Minibinder edits against a manganese catalase

Target, a manganese catalase from the Terrabacteria group (possibly a single domain): MYAKKLQEILGGQFGEISVAMQYLFQGWNARGDERYKDLIMDTGTEELGHVEMISTMIARLLDDAPVNEQEKAAEDPVIGAIMGGMNPHHAIVSGLGAMPENSTGVPWSGGYIVASGNLITDLRANLNAESQGRLQVARLYEMTDDRGVKEMLSLRGIRCIKTNGLLLSRN

Starting design, a 74-residue minibinder: HRRRFDDDDDDDDDREERERKLREKMQKNLQRQYKRLLKLLEKKDVSIKDVAKFILSMFDGDIDVIEELLKLIQ

This is the structural model for those sequences.
Amino acid sequence: MYAKKLQEILGGQFGEISVAMQYLFQGWNARGDERYKDLIMDTGTEELGHVEMISTMIARLLDDAPVNEQEKAAEDPVIGAIMGGMNPHHAIVSGLGAMPENSTGVPWSGGYIVASGNLITDLRANLNAESQGRLQVARLYEMTDDRGVKEMLSLRGIRCIKTNGLLLSRN
Amino acid sequence: HRRRFDDDDDDDDDREERERKLREKMQKNLQRQYKRLLKLLEKKDVSIKDVAKFILSMFDGDIDVIEELLKLIQ
Repeated sequence: MYAKKLQEILGGQFGEISVAMQYLFQGWNARGDERYKDLIMDTGTEELGHVEMISTMIARLLDDAPVNEQEKAAEDPVIGAIMGGMNPHHAIVSGLGAMPENSTGVPWSGGYIVASGNLITDLRANLNAESQGRLQVARLYEMTDDRGVKEMLSLRGIRCIKTNGLLLSRN
Repeated sequence: HRRRFDDDDDDDDDREERERKLREKMQKNLQRQYKRLLKLLEKKDVSIKDVAKFILSMFDGDIDVIEELLKLIQ
């Protein structure tokens, strides 16, 4: 359930996929002053690391793994998914795993980003989007505090799960 | 007012230095965030509060980078 809530921060309008894609397309589309094109592209490439980190967290924080949900939802799978706040598409297609979509199963859209060719205008839009994303995470943090003790997330140590998907991970 | 050749040389050197510092900051931020993620993944039980704090640090780092990028480009 908590992994599904993290989907907004991955594939929602102001999530990390939008952040990375904004920089990359802004770099590709930039006109006039090419001195900063490489720097913007480098920034976008680093933001792909954030996409990897969030996707890894979602995949490893599956408290409603498809195997477990199949056993529990055998009595009423459609009603169980709807009443649990789960989008049926997310449960059926992804098995509640990491997807490029928001918390309700809406696919990430290129319509979320801007890449006008004017770097200053676009970077100001990026600052706004990052501020909105931060607010969403701060609200998630406040929800945890308001509800008292939250269900602990089940994680496996690095010895049990490979981390070769992380860009900078070496042991 | 400054002479033309002096302004050109000083501006280019300052710009390149600021760009180099920003790239170093981005790499340090990413490395720090990765190390924190590994520590979280080593814990048996991770609170949602710990996850939210980690993600907040990502966005704070992103905002810092954007502000420096705006200073460089304006």

The site was a largely helical surface, with hydrophobic target residues such as I9, M57, L123 and V137 alongside charged ones such as E16, E47, E130 and R134. The binder lay against it with two helices joined by a loop. All structures were computed, as was every verdict on whether an edit strengthened, weakened or maintained binding; nothing was measured. Each trial was built on and compared with the current lead, initially the starting design. Edits always refer to binder residues.

Trial 1 combined R23N and F54L. In the first helix, R23 had formed a salt bridge with target D42 and rested on L39; in the second, F54 had contacted target M57. The pair was predicted to be neutral and was not kept. N23 scarcely reached either partner, while L54 still met M57, suggesting that neither the salt bridge nor the ring was essential.

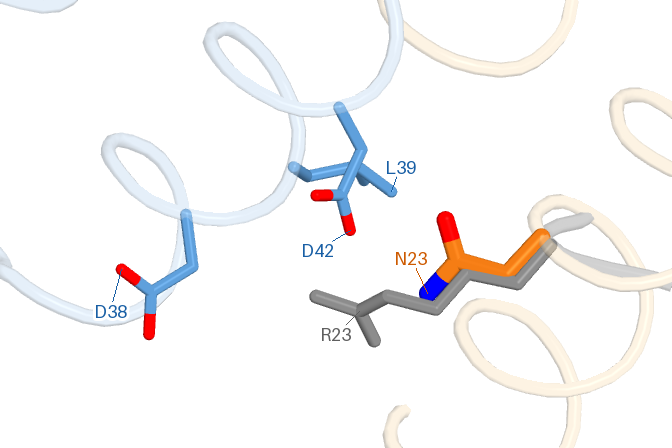
R23N beside target D38, L39 and D42, with the old side chain in gray, the new one in orange and target residues in blue. Dashes in these pictures mark polar contacts in a single prediction; only those that persist from model to model count as bonds in the text.

Trial 2 made D62F and L69M in the second helix. D62 had hydrogen-bonded to target H50 while sitting near the like charges of E16, E47 and E130, and L69 had touched target L39, I40 and L123. The result was computed to be unfavorable and was dropped. F62 lay against target T43, E46, E47 and H50 without the hydrogen bond, and M69 lost I40. A greasy ring may have suited this polar patch poorly despite removing charge repulsion, though either edit could have been responsible.

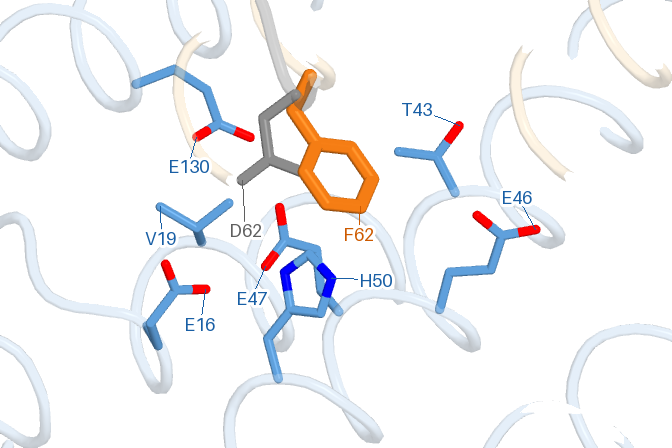
D62F with target E16, T43, E46, E47, H50 and E130.

Trial 3 tested I55A, at a second-helix residue that had nestled among target I9, I54, M57 and V137. Predicted affinity was essentially unchanged, and the current lead stayed. A55 reached only V137, but binder Y34, L40 and I48 picked up target M53, M57 and A3, respectively, which may have offset the loss.

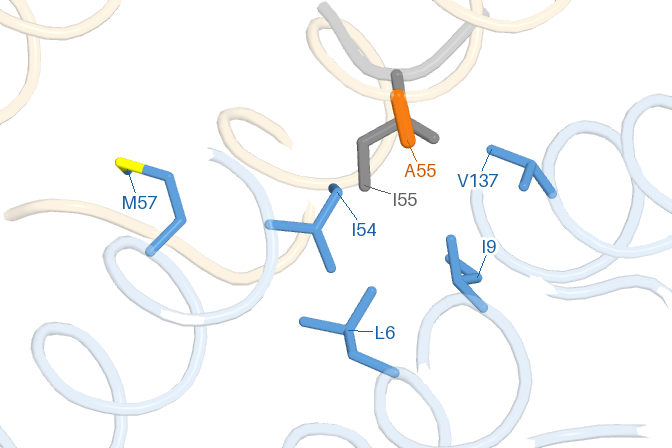
I55A with target I9, I54, M57 and V137.

Trial 4 introduced F59Y midway along the second helix, where F59 had been surrounded by target I9, E16, E130, G133, R134 and V137. The edit was predicted to be neutral and was set aside. Y59 retained all these contacts and hydrogen-bonded to target E16. The new bond may only have repaid the cost of taking the hydroxyl out of water.

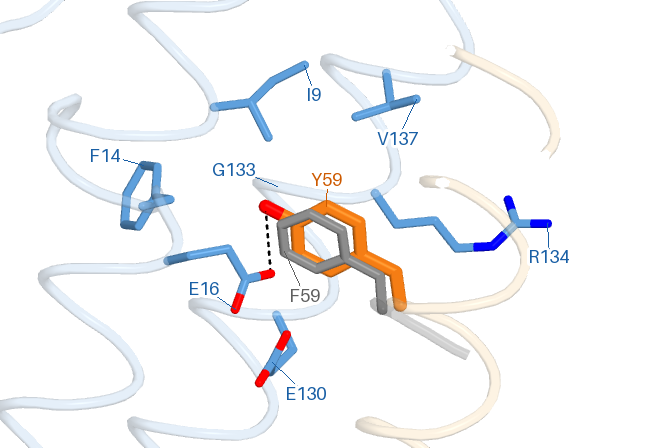
F59Y with target I9, E16, E130, G133, R134 and V137.

Trial 5 paired I63N with L69W. I63 had leaned on target L127, E130 and R134, and L69 on target L39, I40 and L123. The variant was expected to be a much weaker binder and was discarded. It could not be placed reliably on the target, so its contacts were unknown. Losing a hydrophobic side chain at 63, crowding the space at 69, or both could have been the cause.

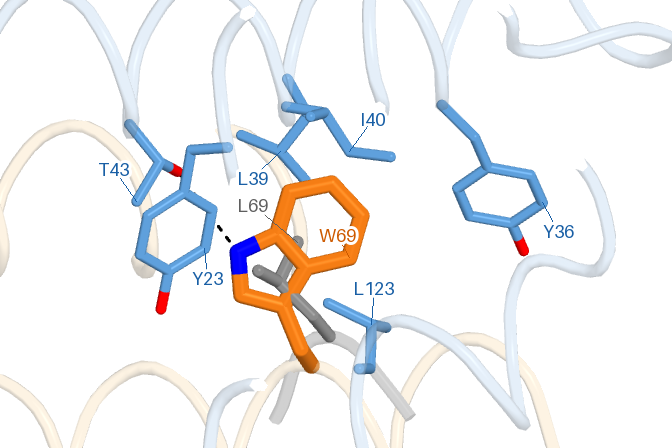
L69W with target Y23, L39, I40, T43 and L123.

Trial 6 made the single edit I66V in the second helix, where I66 had touched target Y23, N126, L127 and E130. It was predicted to be beneficial, and the variant became the current lead. V66 settled on target L123 and L127, while binder L38 gained target I161 and binder I63 lost L127. Valine is a methylene shorter than isoleucine and perhaps let the helix seat more comfortably against the two leucines.

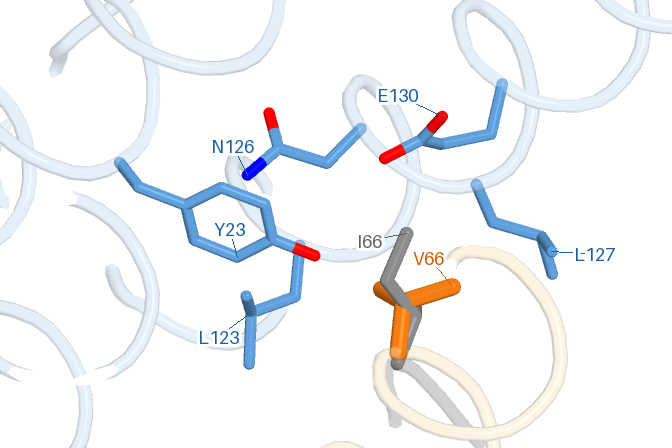
I66V with target Y23, L123, N126, L127 and E130.

Trial 7 combined D45E in the loop with L69I. D45 had contacted target M152, and L69 by then touched target Y23, L39, I40, T43 and L123. The computed effect was negligible, so neither edit was carried forward. E45 stayed on M152, and I69 kept only L39 and L123. A new backbone hydrogen bond between binder K44 and target L155 may have helped to compensate.

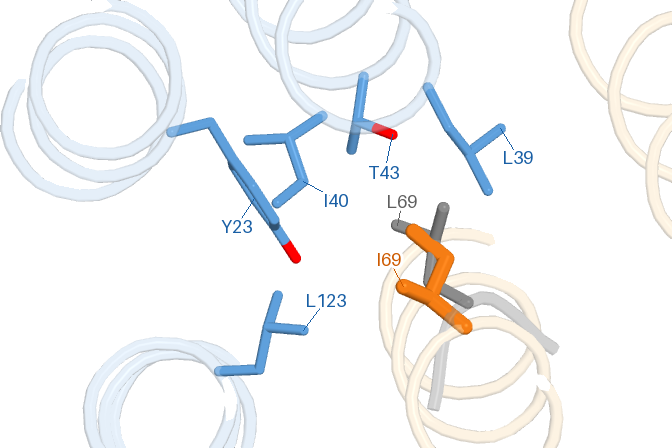
L69I with target Y23, L39, I40, T43 and L123.

Trial 8 changed adjacent residues with V66F and E67I. V66 had sat on target L123 and L127, which E67 only grazed. The edits were predicted to destabilize the complex greatly and were rejected. The binder shifted, with F66 reaching target T163 as well as both leucines and I67 meeting target R159. Position 66 may have lacked room for a ring in the earlier orientation, although the loss of glutamate could also have mattered.

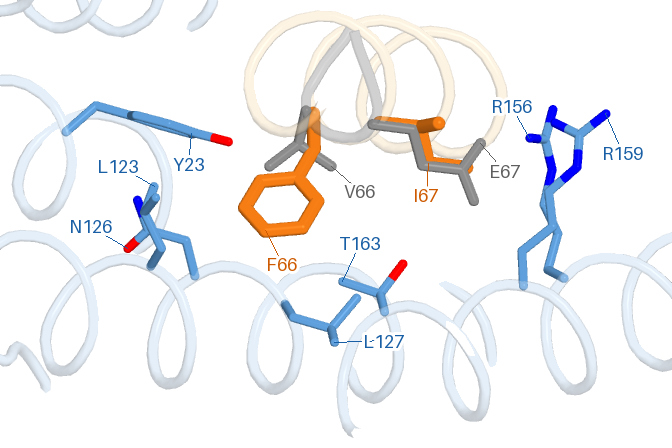
V66F and E67I with target L123, L127, R159 and T163, with the old binder laid onto the new pose.

Trial 9 brought together L30F in the first helix and V46L in the loop. L30 had touched target E46 and M53; V46 had rested on target L155 and made a backbone hydrogen bond to L153. The combination was expected to enhance affinity and became the current lead. F30 added target G49 and H50, while L46 moved to target M57, R60 and L61, and the backbone of binder K43 hydrogen-bonded to R60. Glycine leaves space on a helix that a flat ring can cover, and the loop may have found a better hydrophobic seat. The two contributions could not be separated.

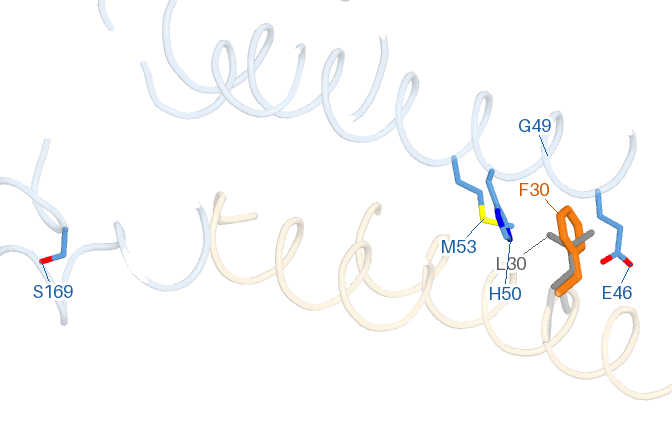
L30F with target E46, G49, H50 and M53.

Trial 10 made I63L and L70F in the second helix. I63 had contacted target E130 and R134, and L70 target L123 and R124. The outcome was predicted to be neutral, leaving the current lead in place. F70 spread onto target I120 and L127 too, but L63 lost R134 and binder V66 lost L123. Gains and losses plausibly cancelled.

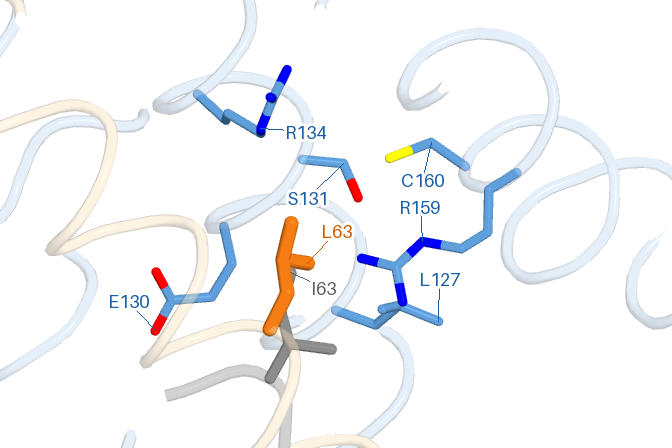
I63L with target L127, E130 and R134.

Trial 11 joined F54M with L72N, near the C terminus. F54 had been lying on target M53, and the backbone of L72 had hydrogen-bonded to target Y36. This pair was predicted to be deleterious and was not retained. M54 touched target M57 instead, N72 kept the backbone bond, and binder R15 lost its packing against Y36. Leucine had been tolerated at 54, so a missing ring alone seemed an unlikely explanation. Methionine's flexibility or asparagine's weak helix preference may have contributed.

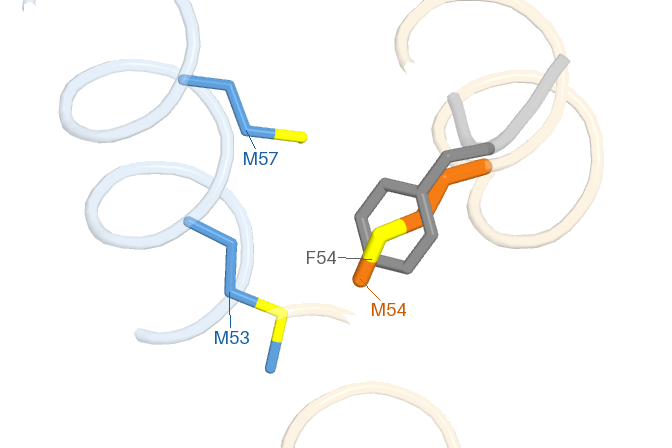
F54M with target M53 and M57.

Trial 12 tested K44I in the loop and L56I in the second helix. K44 had only brushed target R60, whereas L56 had lain against target R134, V137 and A138. The edits were expected to reduce affinity and were dropped. I44 made only glancing contact with target L153, and I56 kept the same partners, so local contacts did not explain the result. Further along, binder L69 lost target Y23 and I40, hinting at altered helix seating.

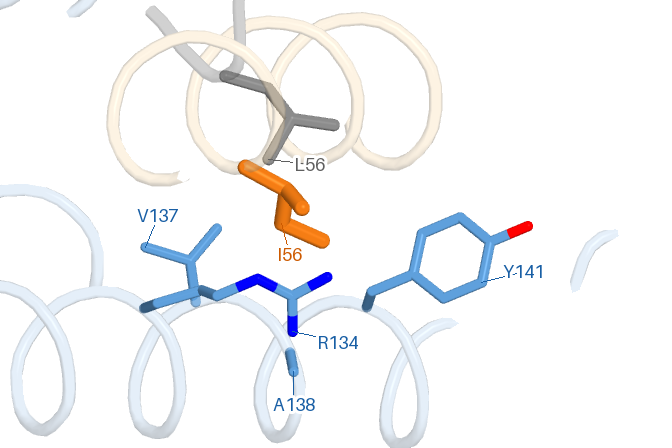
L56I with target R134, V137 and A138.

Trial 13 combined L37Y in the first helix with M58V in the second. L37 had touched target M53 and M57, and M58 had reached target E16, H50, M53 and I54. The variant was computed to be favorable and took over as the current lead. Y37 kept both methionines and added packing and a hydrogen bond with target T56. V58 touched only H50, and binder D62 lost its hydrogen bond to that histidine. Tyrosine seemed well matched to a hydrophobic patch bordered by a hydroxyl, but the smaller valine might also have eased crowding.

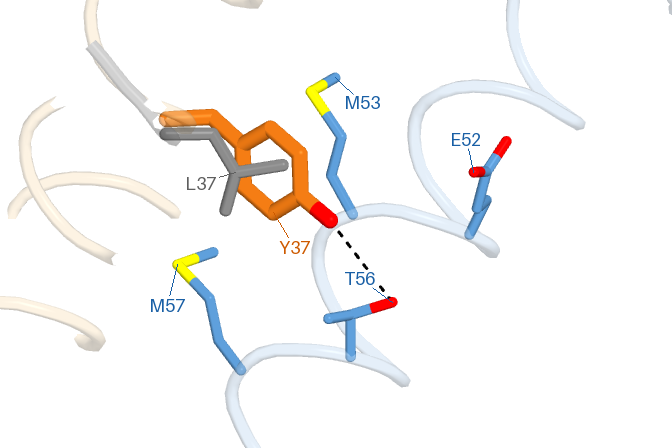
L37Y with target M53, T56 and M57.

Trial 14 made E16N and L41V at opposite ends of the first helix. Binder E16 had no persistent target partner, while L41 had touched target T56 and hydrogen-bonded through its backbone to R60. Binding was predicted to be about the same, and the edits were not adopted. N16 gained a hydrogen bond to target R35. V41 lost T56 but kept the backbone bond, which needs no particular side chain, so the changes may have balanced.

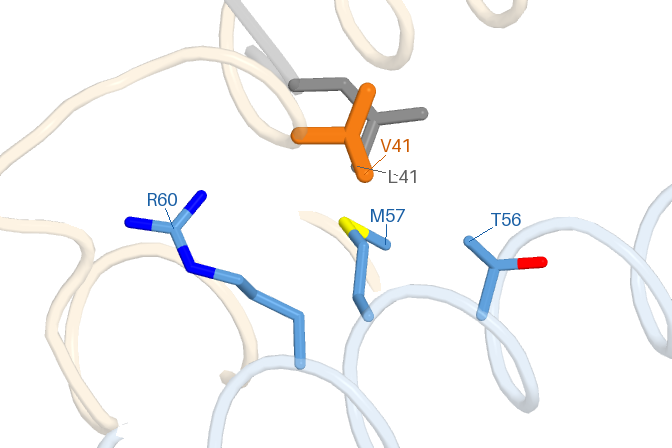
L41V with target T56, M57 and R60.

Trial 15 tested I48V at the start of the second helix, where I48 had contacted target Y2, A3, L6 and T144. The edit was predicted to be neutral, and the current lead was retained. V48 reached the same residues, so the extra carbon of isoleucine apparently added little.

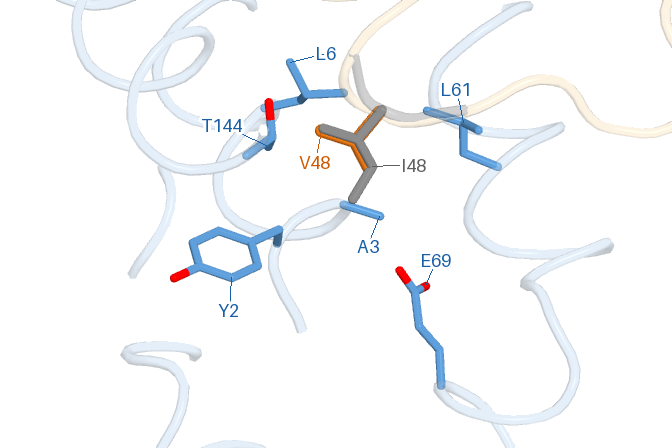
I48V with target Y2, A3, L6 and T144.

Trial 16 paired V58R with F59M. V58 had rested on target H50, and F59 had filled the space among target I9, E16, E130, G133, R134 and V137. The variant was computed to be strongly unfavorable and was discarded. R58 formed salt bridges with target E16 and E47 and a hydrogen bond to H50, but M59 lost target I9, E16 and E130. The new ion pairs probably could not make up for the missing ring or for confining a long charged side chain, though neither edit was tested alone.

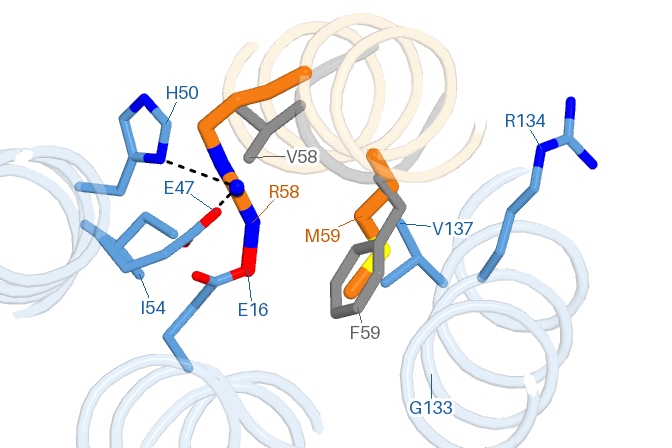
F59M and V58R with target E16, E47, H50, G133, R134 and V137.

The best design overall came from trial 13 and carried L30F, L37Y, V46L, M58V and I66V. It was expected to be a much stronger binder than the starting design, and its interface was modelled with confidence.

Final design: HRRRFDDDDDDDDDREERERKLREKMQKNFQRQYKRYLKLLEKKDLSIKDVAKFILSVFDGDIDVVEELLKLIQ

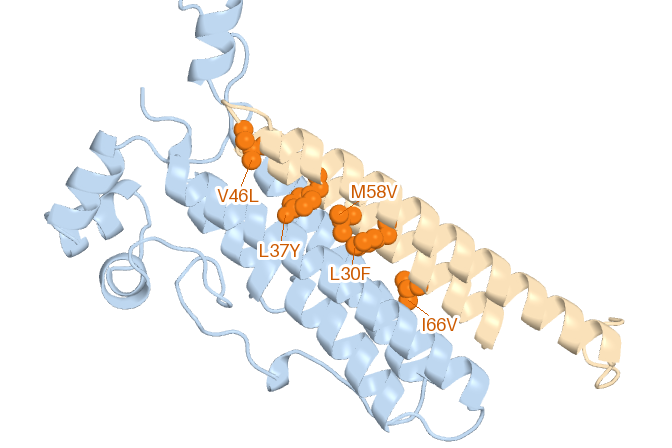
The whole final complex, with the target in pale blue, the binder in pale orange and side chains that differ from the start as orange spheres.

Overall, the predictions favored a largely hydrophobic binder face with side chains sized to each patch. On the first helix, this meant phenylalanine at 30 over target G49 and H50, and tyrosine at 37 beside target M53, T56 and M57. In the loop, leucine at 46 lay against target R60 and L61. Each of these arrived with a second edit, so individual credit remained uncertain. The second helix was best served by isoleucine or valine at 48, valine at 58, phenylalanine or tyrosine at 59 against target I9 and V137, and a compact valine at 66 on target L123 and L127. Leucine or isoleucine suited 63 and 69, and position 55 tolerated alanine.

The predictions disfavored variants that put large rings at 62, 66 or 69, asparagine at 63, or arginine at 58 with methionine at 59, as well as the pairs F54M with L72N and K44I with L56I. All of these warnings came from paired edits. Extra hydrogen bonds and salt bridges did not reliably improve predicted binding, and the fit of the nonpolar side chains appeared to matter more.